# Nanobody changes against a DUF2384 domain-containing protein

Target, a DUF2384 domain-containing protein from Azospirillum palustre: MDDMVTTDRLAAMSSAEAQSLVDRLVAGRPVLAQALSVMPIQSPHMRYQWLVTSDTVIPGDITPLEAADRHDPTLDEVIVDLARGHGAD

Starting nanobody, numbered sequentially along the chain: QVQLQESGGGLVQAGGSLRLSCKASGIIISRYFMTWYRQAPGKERELVALITPGGTEYTVDSVKGRFTISRDNVQNTVYLEMNNLKPEDTAVYYCNAGRGKFNPDYWGQGTQVTVSS

Co-folded model of the target and the binder:
């Protein structure tokens, strides 16, 4: 089952619902759990958006979710570093 | 004011080497993904190499073993060492500083690299 949702639907979700969605996407993808553990932003809505939004700083212009599924140790380091900087000021 | 200034481009014969520099001001480069892109005429801009805030280096397959990205955090400067240059490496090379899609990126004006056969 696809755990992807539209922007409008995400905005309507409670924090608990959004957290459940994030947890399902992270399940089975240890690098994403690691990335979220170092991410300054705690909002599950913003965490979901991060997971499913493509980013030019990720080689291939892919999402963190897609990068995790590549099982590439270098891309794993890229997405963890990207997460660490998300919300850091 | 954030500024990225590339230098070190020029005309070089195939097989030659160049070292590009990207001097940054207004940001601390160790907090940014520092990325080199290139764009040849009529082609889309493409990522060439990046260095993450944590120091992880990535280069694309087409230049792997020939290009090396590095940074000097004291001089606030990123480098692209280009060896064994080929005519297909001819492009304008751009320095980019980013923290991901949800944050502003900064771009230099670019430096021309021309590799003659």
């Amino acid at each position: 089952m696809d755990d992807m949702v539209t922007t409008d639907r995400l905005a309507a979700m409670s924090s608990a619902e959004a957290q459940s969605l994030v947890d399902r996407l992270v399940a089975g993808r240890p690098v994403l759990a690691q990335a979220l553990s170092v991410m300054p932003i705690q909002s599950p809505h913003m965490r979901y958006q991060w997971l499913v939004t493509s980013d030019t700083v990720i080689p291939g212009d892919i999402t963190p979710l897609e990068a995790a599924d590549r099982h590439d140790p270098t891309l794993d380091e890229v997405i963890v570093d990207l997460a660490r900087g998300h919300g850091a000021d | 004011q954030v500024q990225l200034q590339e230098s070190g481009g020029g005309l070089v014969q195939a097989g030659g080497s160049l070292r590009l520099s990207c001097k940054a001001s207004g940001i601390i480069i160790s907090r940014y993904f520092m990325t080199w892109y290139r764009q040849a005429p009529g082609k889309e801009r493409e990522l060439v190499a990046l260095i993450t805030p944590g120091g992880t280096e990535y280069t694309v397959d087409s230049v792997k073993g020939r290009f090396t990205i590095s940074r000097d955090n004291v001089q606030n400067t990123v480098y692209l060492e280009m060896n064994n240059l080929k005519p297909e490496d001819t492009a304008v090379y751009y320095c980019n500083a980013g923290r991901g899609k949800f944050n502003p990126d900064y771009w230099g004006q670019g430096t021309q690299v021309t590799v003659s056969s």

Nothing here is measured: every structure and every effect on binding is a model's prediction.

## Design 1: F33I

Problem: The starting nanobody is the baseline. Its CDR1 residue F33 packs against target V57, V78, D81 and L82. What does isoleucine do here?

Solution: The change is predicted to diminish binding. I33 keeps only target V57 and L82, and although new contacts form elsewhere, binder G54 and T56 lose their hydrogen bonds to target D81 and E77. The broad phenyl ring probably spans this largely hydrophobic patch better.

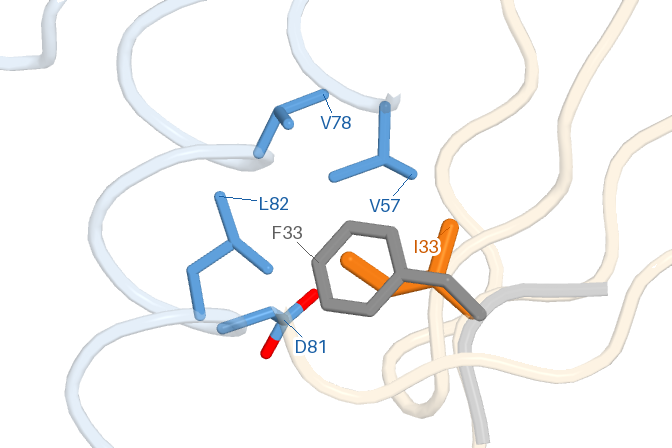
F33I, with the old side chain in gray, the new one in orange, and target V57, V78, D81 and L82 in blue. Each close-up shows one of several predicted models, with close polar atoms joined by dashes; the text goes by what most predictions agree on, which may be fewer bonds.

## Design 2: F33L

Problem: Can leucine, unbranched at its beta carbon, stand in for binder F33 against target V57, V78, D81 and L82?

Solution: The predicted effect is strongly negative, and the nanobody cannot be placed reliably. Hydrophobic character alone seems insufficient here. The baseline keeps F33.

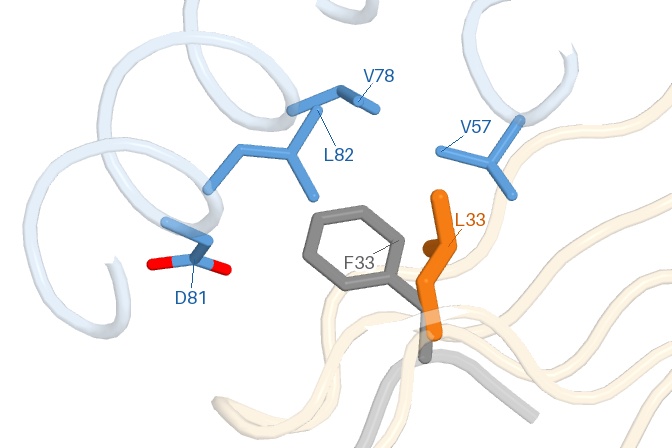
F33L beside target V57, V78, D81 and L82.

## Design 3: G100W

Problem: Binder G100, in CDR3, only grazes target D55, V57 and L82. What happens with a large aromatic side chain?

Solution: It is predicted to be deleterious. W100 packs against target W50, L82 and H86, but binder F33 loses target V78. Glycine may allow a loop shape that matters more than the added packing, and it stays.

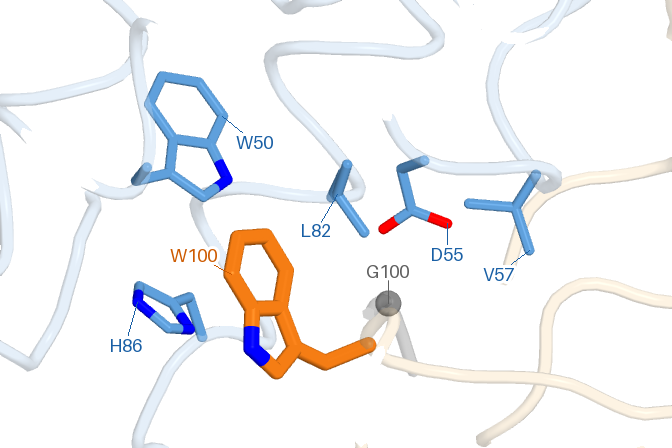
G100W among target W50, D55, V57, L82 and H86.

## Design 4: F33V + F102L

Problem: Binder F33 covers target V57, V78, D81 and L82, while F102 in CDR3 rests on target Q49, W50, T53 and H86. How do smaller aliphatic residues fare at both sites?

Solution: They are predicted to diminish binding sharply, and no dependable binding mode emerges. Losing both rings probably removes too much packing surface, though the blame cannot be divided. Neither change is kept.

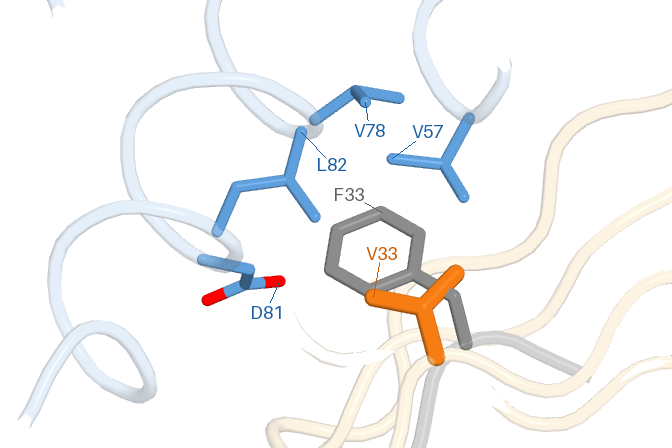
F33V beside target V57, V78, D81 and L82.

## Design 5: G100L

Problem: Binder G100 sits at the fringe of target D55, V57 and L82. Does leucine suit this spot?

Solution: The predicted effect is strongly negative, with the complex left uncertain. Leucine fares worse than the larger tryptophan, so bulk alone is no explanation. The loop may need glycine's backbone freedom, and the baseline stands.

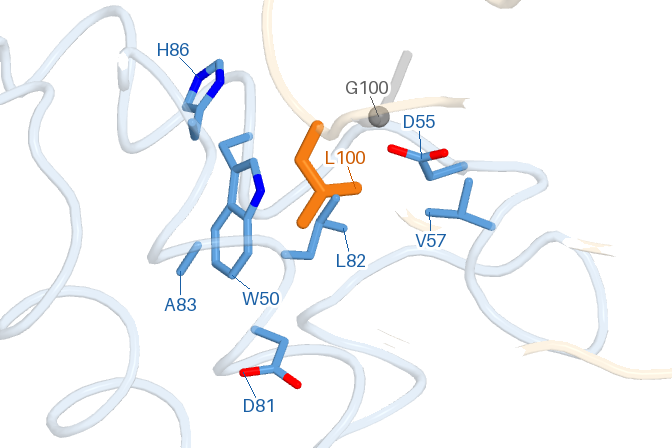
G100L laid onto the baseline's pose, near target W50, D55, V57, D81, L82, A83 and H86.

## Design 6: G55A

Problem: Binder G55, in CDR2, has no lasting contact with the target. Does adding a methyl group matter?

Solution: The change is predicted to be neutral and is not carried forward. A55 also stays clear of the target, which likely explains the tolerance. Contacts appear elsewhere, including a hydrogen bond from binder Y37 to target T56, without a clear benefit.

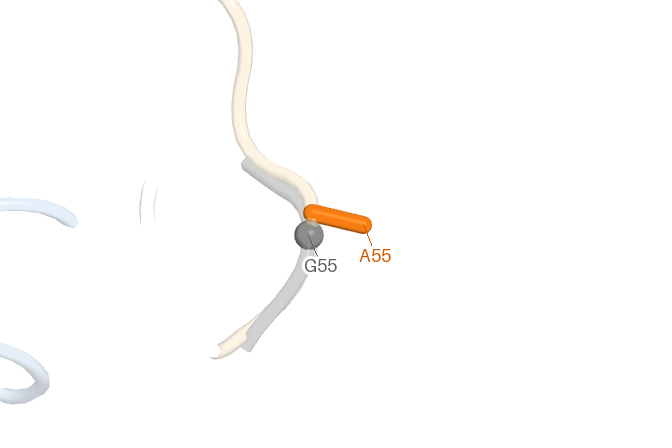
G55A, with no target residue near enough to be drawn.

## Design 7: F102Y

Problem: Binder F102 lies against target Q49, W50, T53 and H86. What does a hydroxyl on its ring do?

Solution: It is predicted to boost binding, and F102Y joins the baseline. Y102 keeps only target H86, and binder F33 loses target V78, so the contacts do not explain the gain. A more polar ring may suit a partly exposed site.

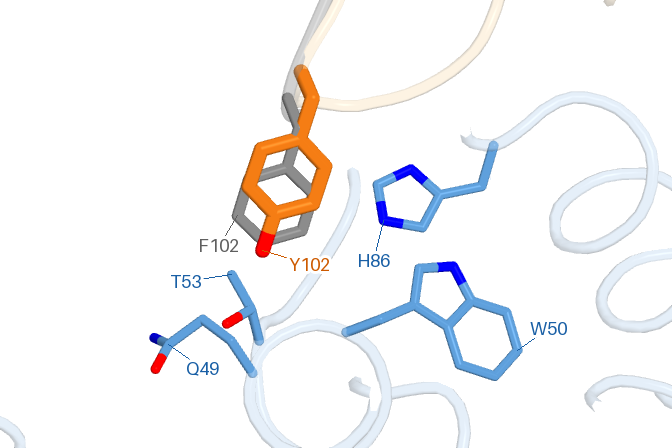
F102Y beside target Q49, W50, T53 and H86.

## Design 8: F33I + E57A

Problem: Binder F33 now packs against target V57, D81 and L82, and E57 in CDR2 just brushes target T74. What follows when both shrink?

Solution: The pair is predicted to be highly deleterious and is dropped. A57 still brushes target T74, but I33 loses target D81, as do binder T52's packing and G54's backbone hydrogen bond. This echoes F33I alone, suggesting that the ring helps seat CDR2, although E57A may contribute.

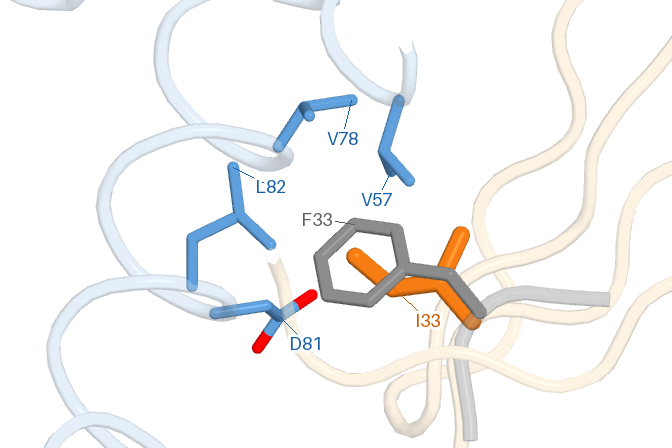
F33I near target V57, V78, D81 and L82.

## Design 9: R99S + Y102K

Problem: In CDR3, binder R99 hydrogen-bonds to the backbone of target A88, and Y102 rests on target H86. Can the positive charge move from position 99 to 102?

Solution: The predicted effect is negative, so the baseline holds. S99 makes no stable contact, K102 only skims target A88 and D89, and binder K101 loses its backbone hydrogen bond to target D55. Charge alone apparently cannot replace arginine's reach and a ring's packing.

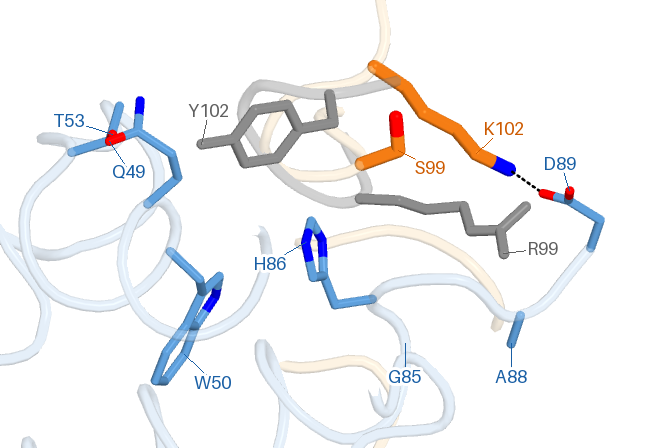
R99S and Y102K near target Q49, W50, T53, G85, H86, A88 and D89.

## Design 10: R99T + Y102R

Problem: What if threonine replaces binder R99, which bonds to target A88's backbone, and arginine replaces Y102, which packs against target H86?

Solution: These changes are predicted to diminish binding and are set aside. T99 hardly reaches target L82, and R102 finds no lasting partner. Both original interactions with the target's C-terminal loop disappear, and either loss could be responsible.

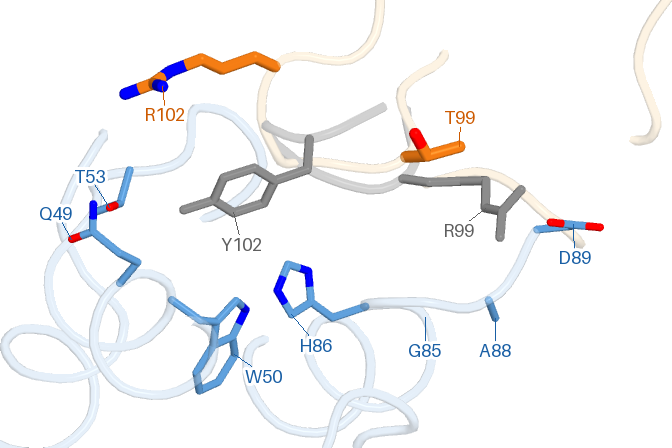
R99T and Y102R near target Q49, W50, T53, G85, H86, A88 and D89.

## Design 11: F33Y + L50M

Problem: Binder F33 contacts target V57, D81 and L82, and L50 in CDR2 packs against target P59. How do an added hydroxyl and a longer, flexible side chain fare?

Solution: The predicted effect is strongly negative, and neither is kept. Y33 hydrogen-bonds to target D81 and the L82 backbone, and M50 adds target V78. However, binder T52 stops packing against target D81, and R99 loses its bond to target A88. The new contacts may come at the cost of the surrounding fit.

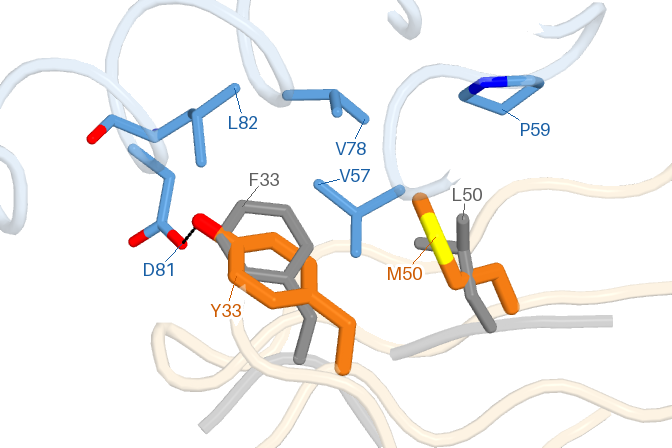
F33Y and L50M beside target V57, P59, V78, D81 and L82.

## Design 12: T52Y + G100A

Problem: Binder T52, in CDR2, packs against target V78 and D81 and hydrogen-bonds to D81. Binder G100 lightly touches target D55, V57 and L82. What does enlarging both do?

Solution: It is predicted to be highly deleterious, and no trustworthy pose results. Tyrosine may be too large for threonine's place against the helix, while alanine may restrict CDR3. The effects cannot be separated, and the baseline stays.

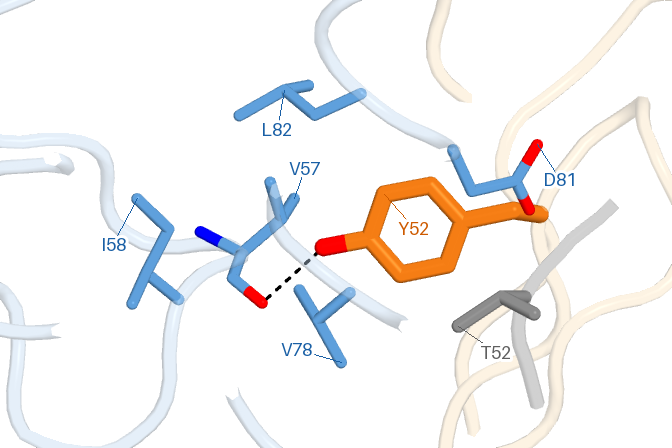
T52Y among target V57, I58, V78, D81 and L82.

## Design 13: T52S + T56I

Problem: Binder T52 contacts target V78 and D81, while T56 in CDR2 packs against target E77. What if the first loses a methyl and the second turns nonpolar?

Solution: The pair is predicted to diminish binding and is dropped. S52 keeps its packing and hydrogen bond with target D81 but loses V78, which binder F33 picks up. I56 still rests on target E77. The missing methyl, or a nonpolar group beside an acid, could explain the decline.

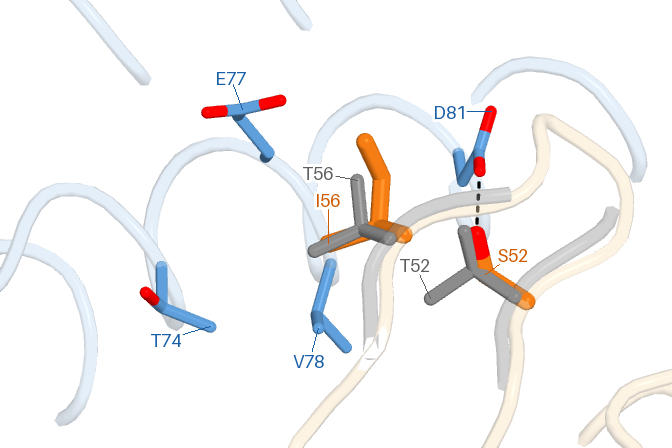
T52S and T56I beside target T74, E77, V78 and D81.

## Design 14: R31N + T56R

Problem: Binder R31, in CDR1, has no stable target contact, and T56 lies against target E77. What happens with asparagine at 31 and a positive charge at 56?

Solution: The predicted effect is strongly negative, so both are discarded. N31 remains unengaged, while R56 packs against target T74 and E77 and forms a salt bridge with E77. Binder T52 loses target V78, and R99 loses target A88. The bridge may not repay a disturbed fit, though R31N could also matter.

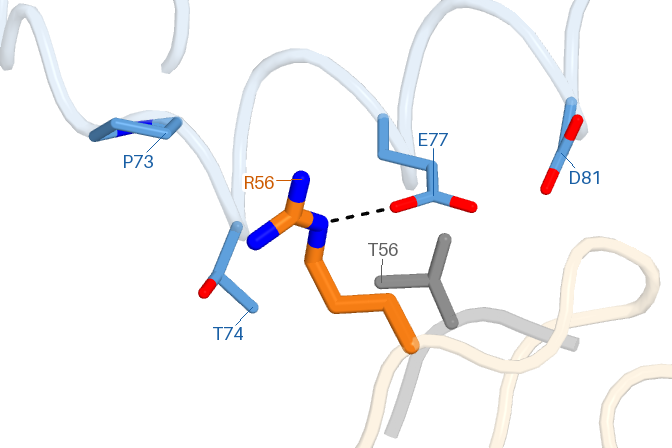
T56R near target P73, T74, E77 and D81.

## Design 15: T52V + Y102R

Problem: Binder T52 packs against target V78 and D81 and hydrogen-bonds to the latter, and Y102 contacts target H86. Can valine and arginine take their places?

Solution: They are predicted to be highly deleterious, leaving the binding mode unresolved and the baseline unchanged. Valine resembles threonine in shape but cannot bond to target D81. Y102R does less harm in design 10, which hints that the hydroxyl at 52 matters, without isolating it.

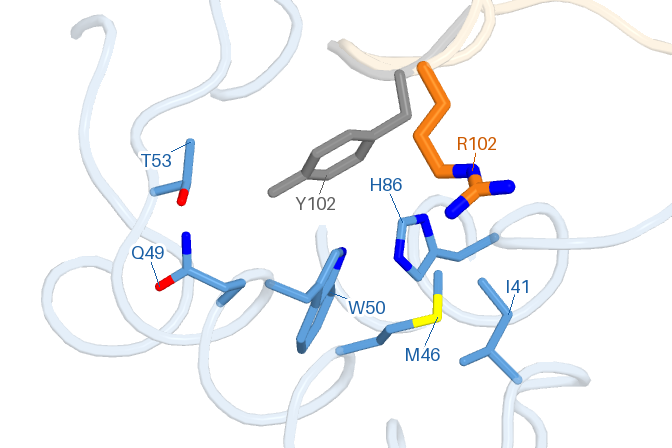
Y102R near target I41, M46, Q49, W50, T53 and H86.

## Design 16: G54A + G98A

Problem: Binder G54, in CDR2, hydrogen-bonds through its backbone to target D81, while G98 in CDR3 has no regular contact. What does alanine do at both?

Solution: The pair is predicted to be beneficial and enters the baseline. A54 keeps the bond to target D81 and A98 grazes target V57, though binder R99 loses its bond to target A88. The contacts explain little. Alanine may steady the loops, but neither change can be credited alone.

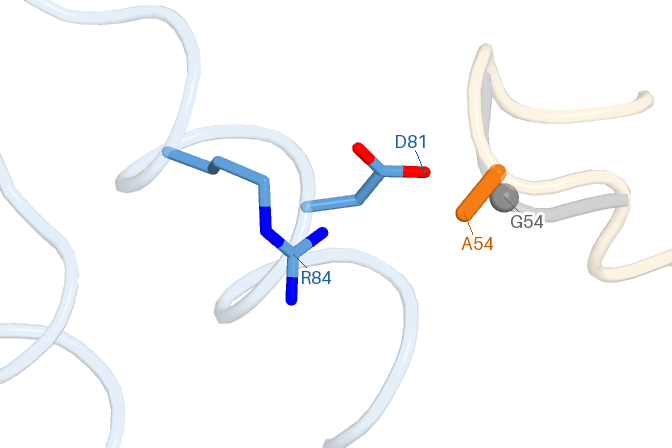
G54A beside target D81 and R84.

## Design 17: N103Y

Problem: Binder N103, in CDR3, makes no sustained contact with the target. What does tyrosine do here?

Solution: It is predicted to boost binding and is kept. Y103 packs against target H86 and hydrogen-bonds to it and to the backbone of target G87. Binder R99 also bonds to the backbone of target G85 and A88. Tyrosine's reach and hydroxyl probably help secure the target's C-terminal loop.

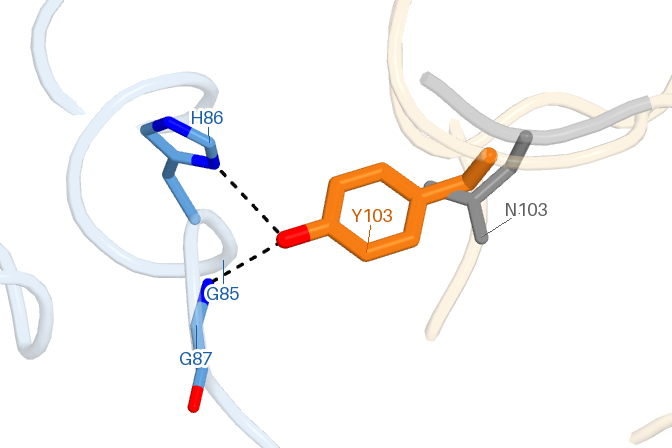
N103Y beside target G85, H86 and G87.

## What this target wants from a binder

The best design carries G54A + G98A + F102Y + N103Y. Its interface is modelled with confidence, and it is predicted to bind far better than the starting nanobody.

Final sequence: QVQLQESGGGLVQAGGSLRLSCKASGIIISRYFMTWYRQAPGKERELVALITPAGTEYTVDSVKGRFTISRDNVQNTVYLEMNNLKPEDTAVYYCNAARGKYYPDYWGQGTQVTVSS

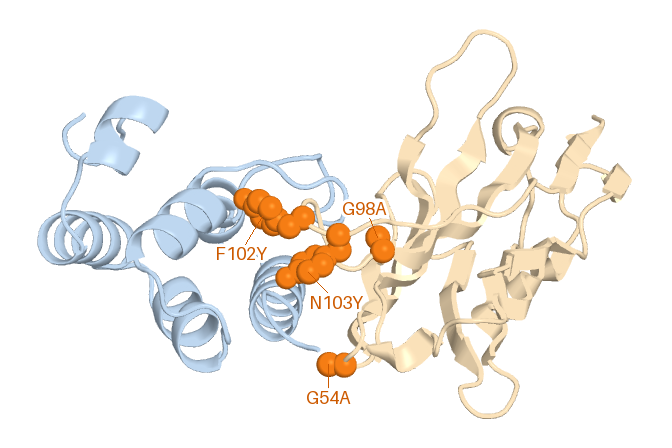
The final complex, with the target in pale blue, the binder in pale orange and the changed side chains as orange spheres.

The predictions favor phenylalanine at binder position 33, against target V57, D81 and L82. Along the neighboring helix surface they favor small hydroxyl-bearing residues, with binder T52 bonding to target D81 and T56 to target E77. The backbone of binder A54 also holds target D81, while binder L50 and Y58 supply hydrophobic packing against target P59.

In CDR3, the predictions favor tyrosines at 102 and 103 against target H86, and arginine at 99 to reach the backbone of target G85 and A88. Binder K101 adds packing against target T53 and a backbone bond to target D55. Glycine is preferred at 100, whereas alanines at 54 and 98 are favored as a pair.

The predictions argue against aliphatic residues at binder position 33 and large side chains at 100. Replacing T52 or T56, shortening R99 or putting a positive charge at 102 also fares poorly, though each appears only alongside another change. New hydrogen bonds or salt bridges bring no predicted gain in the designs where the existing fit around target V78 and D81 loosens and R99's bond is lost.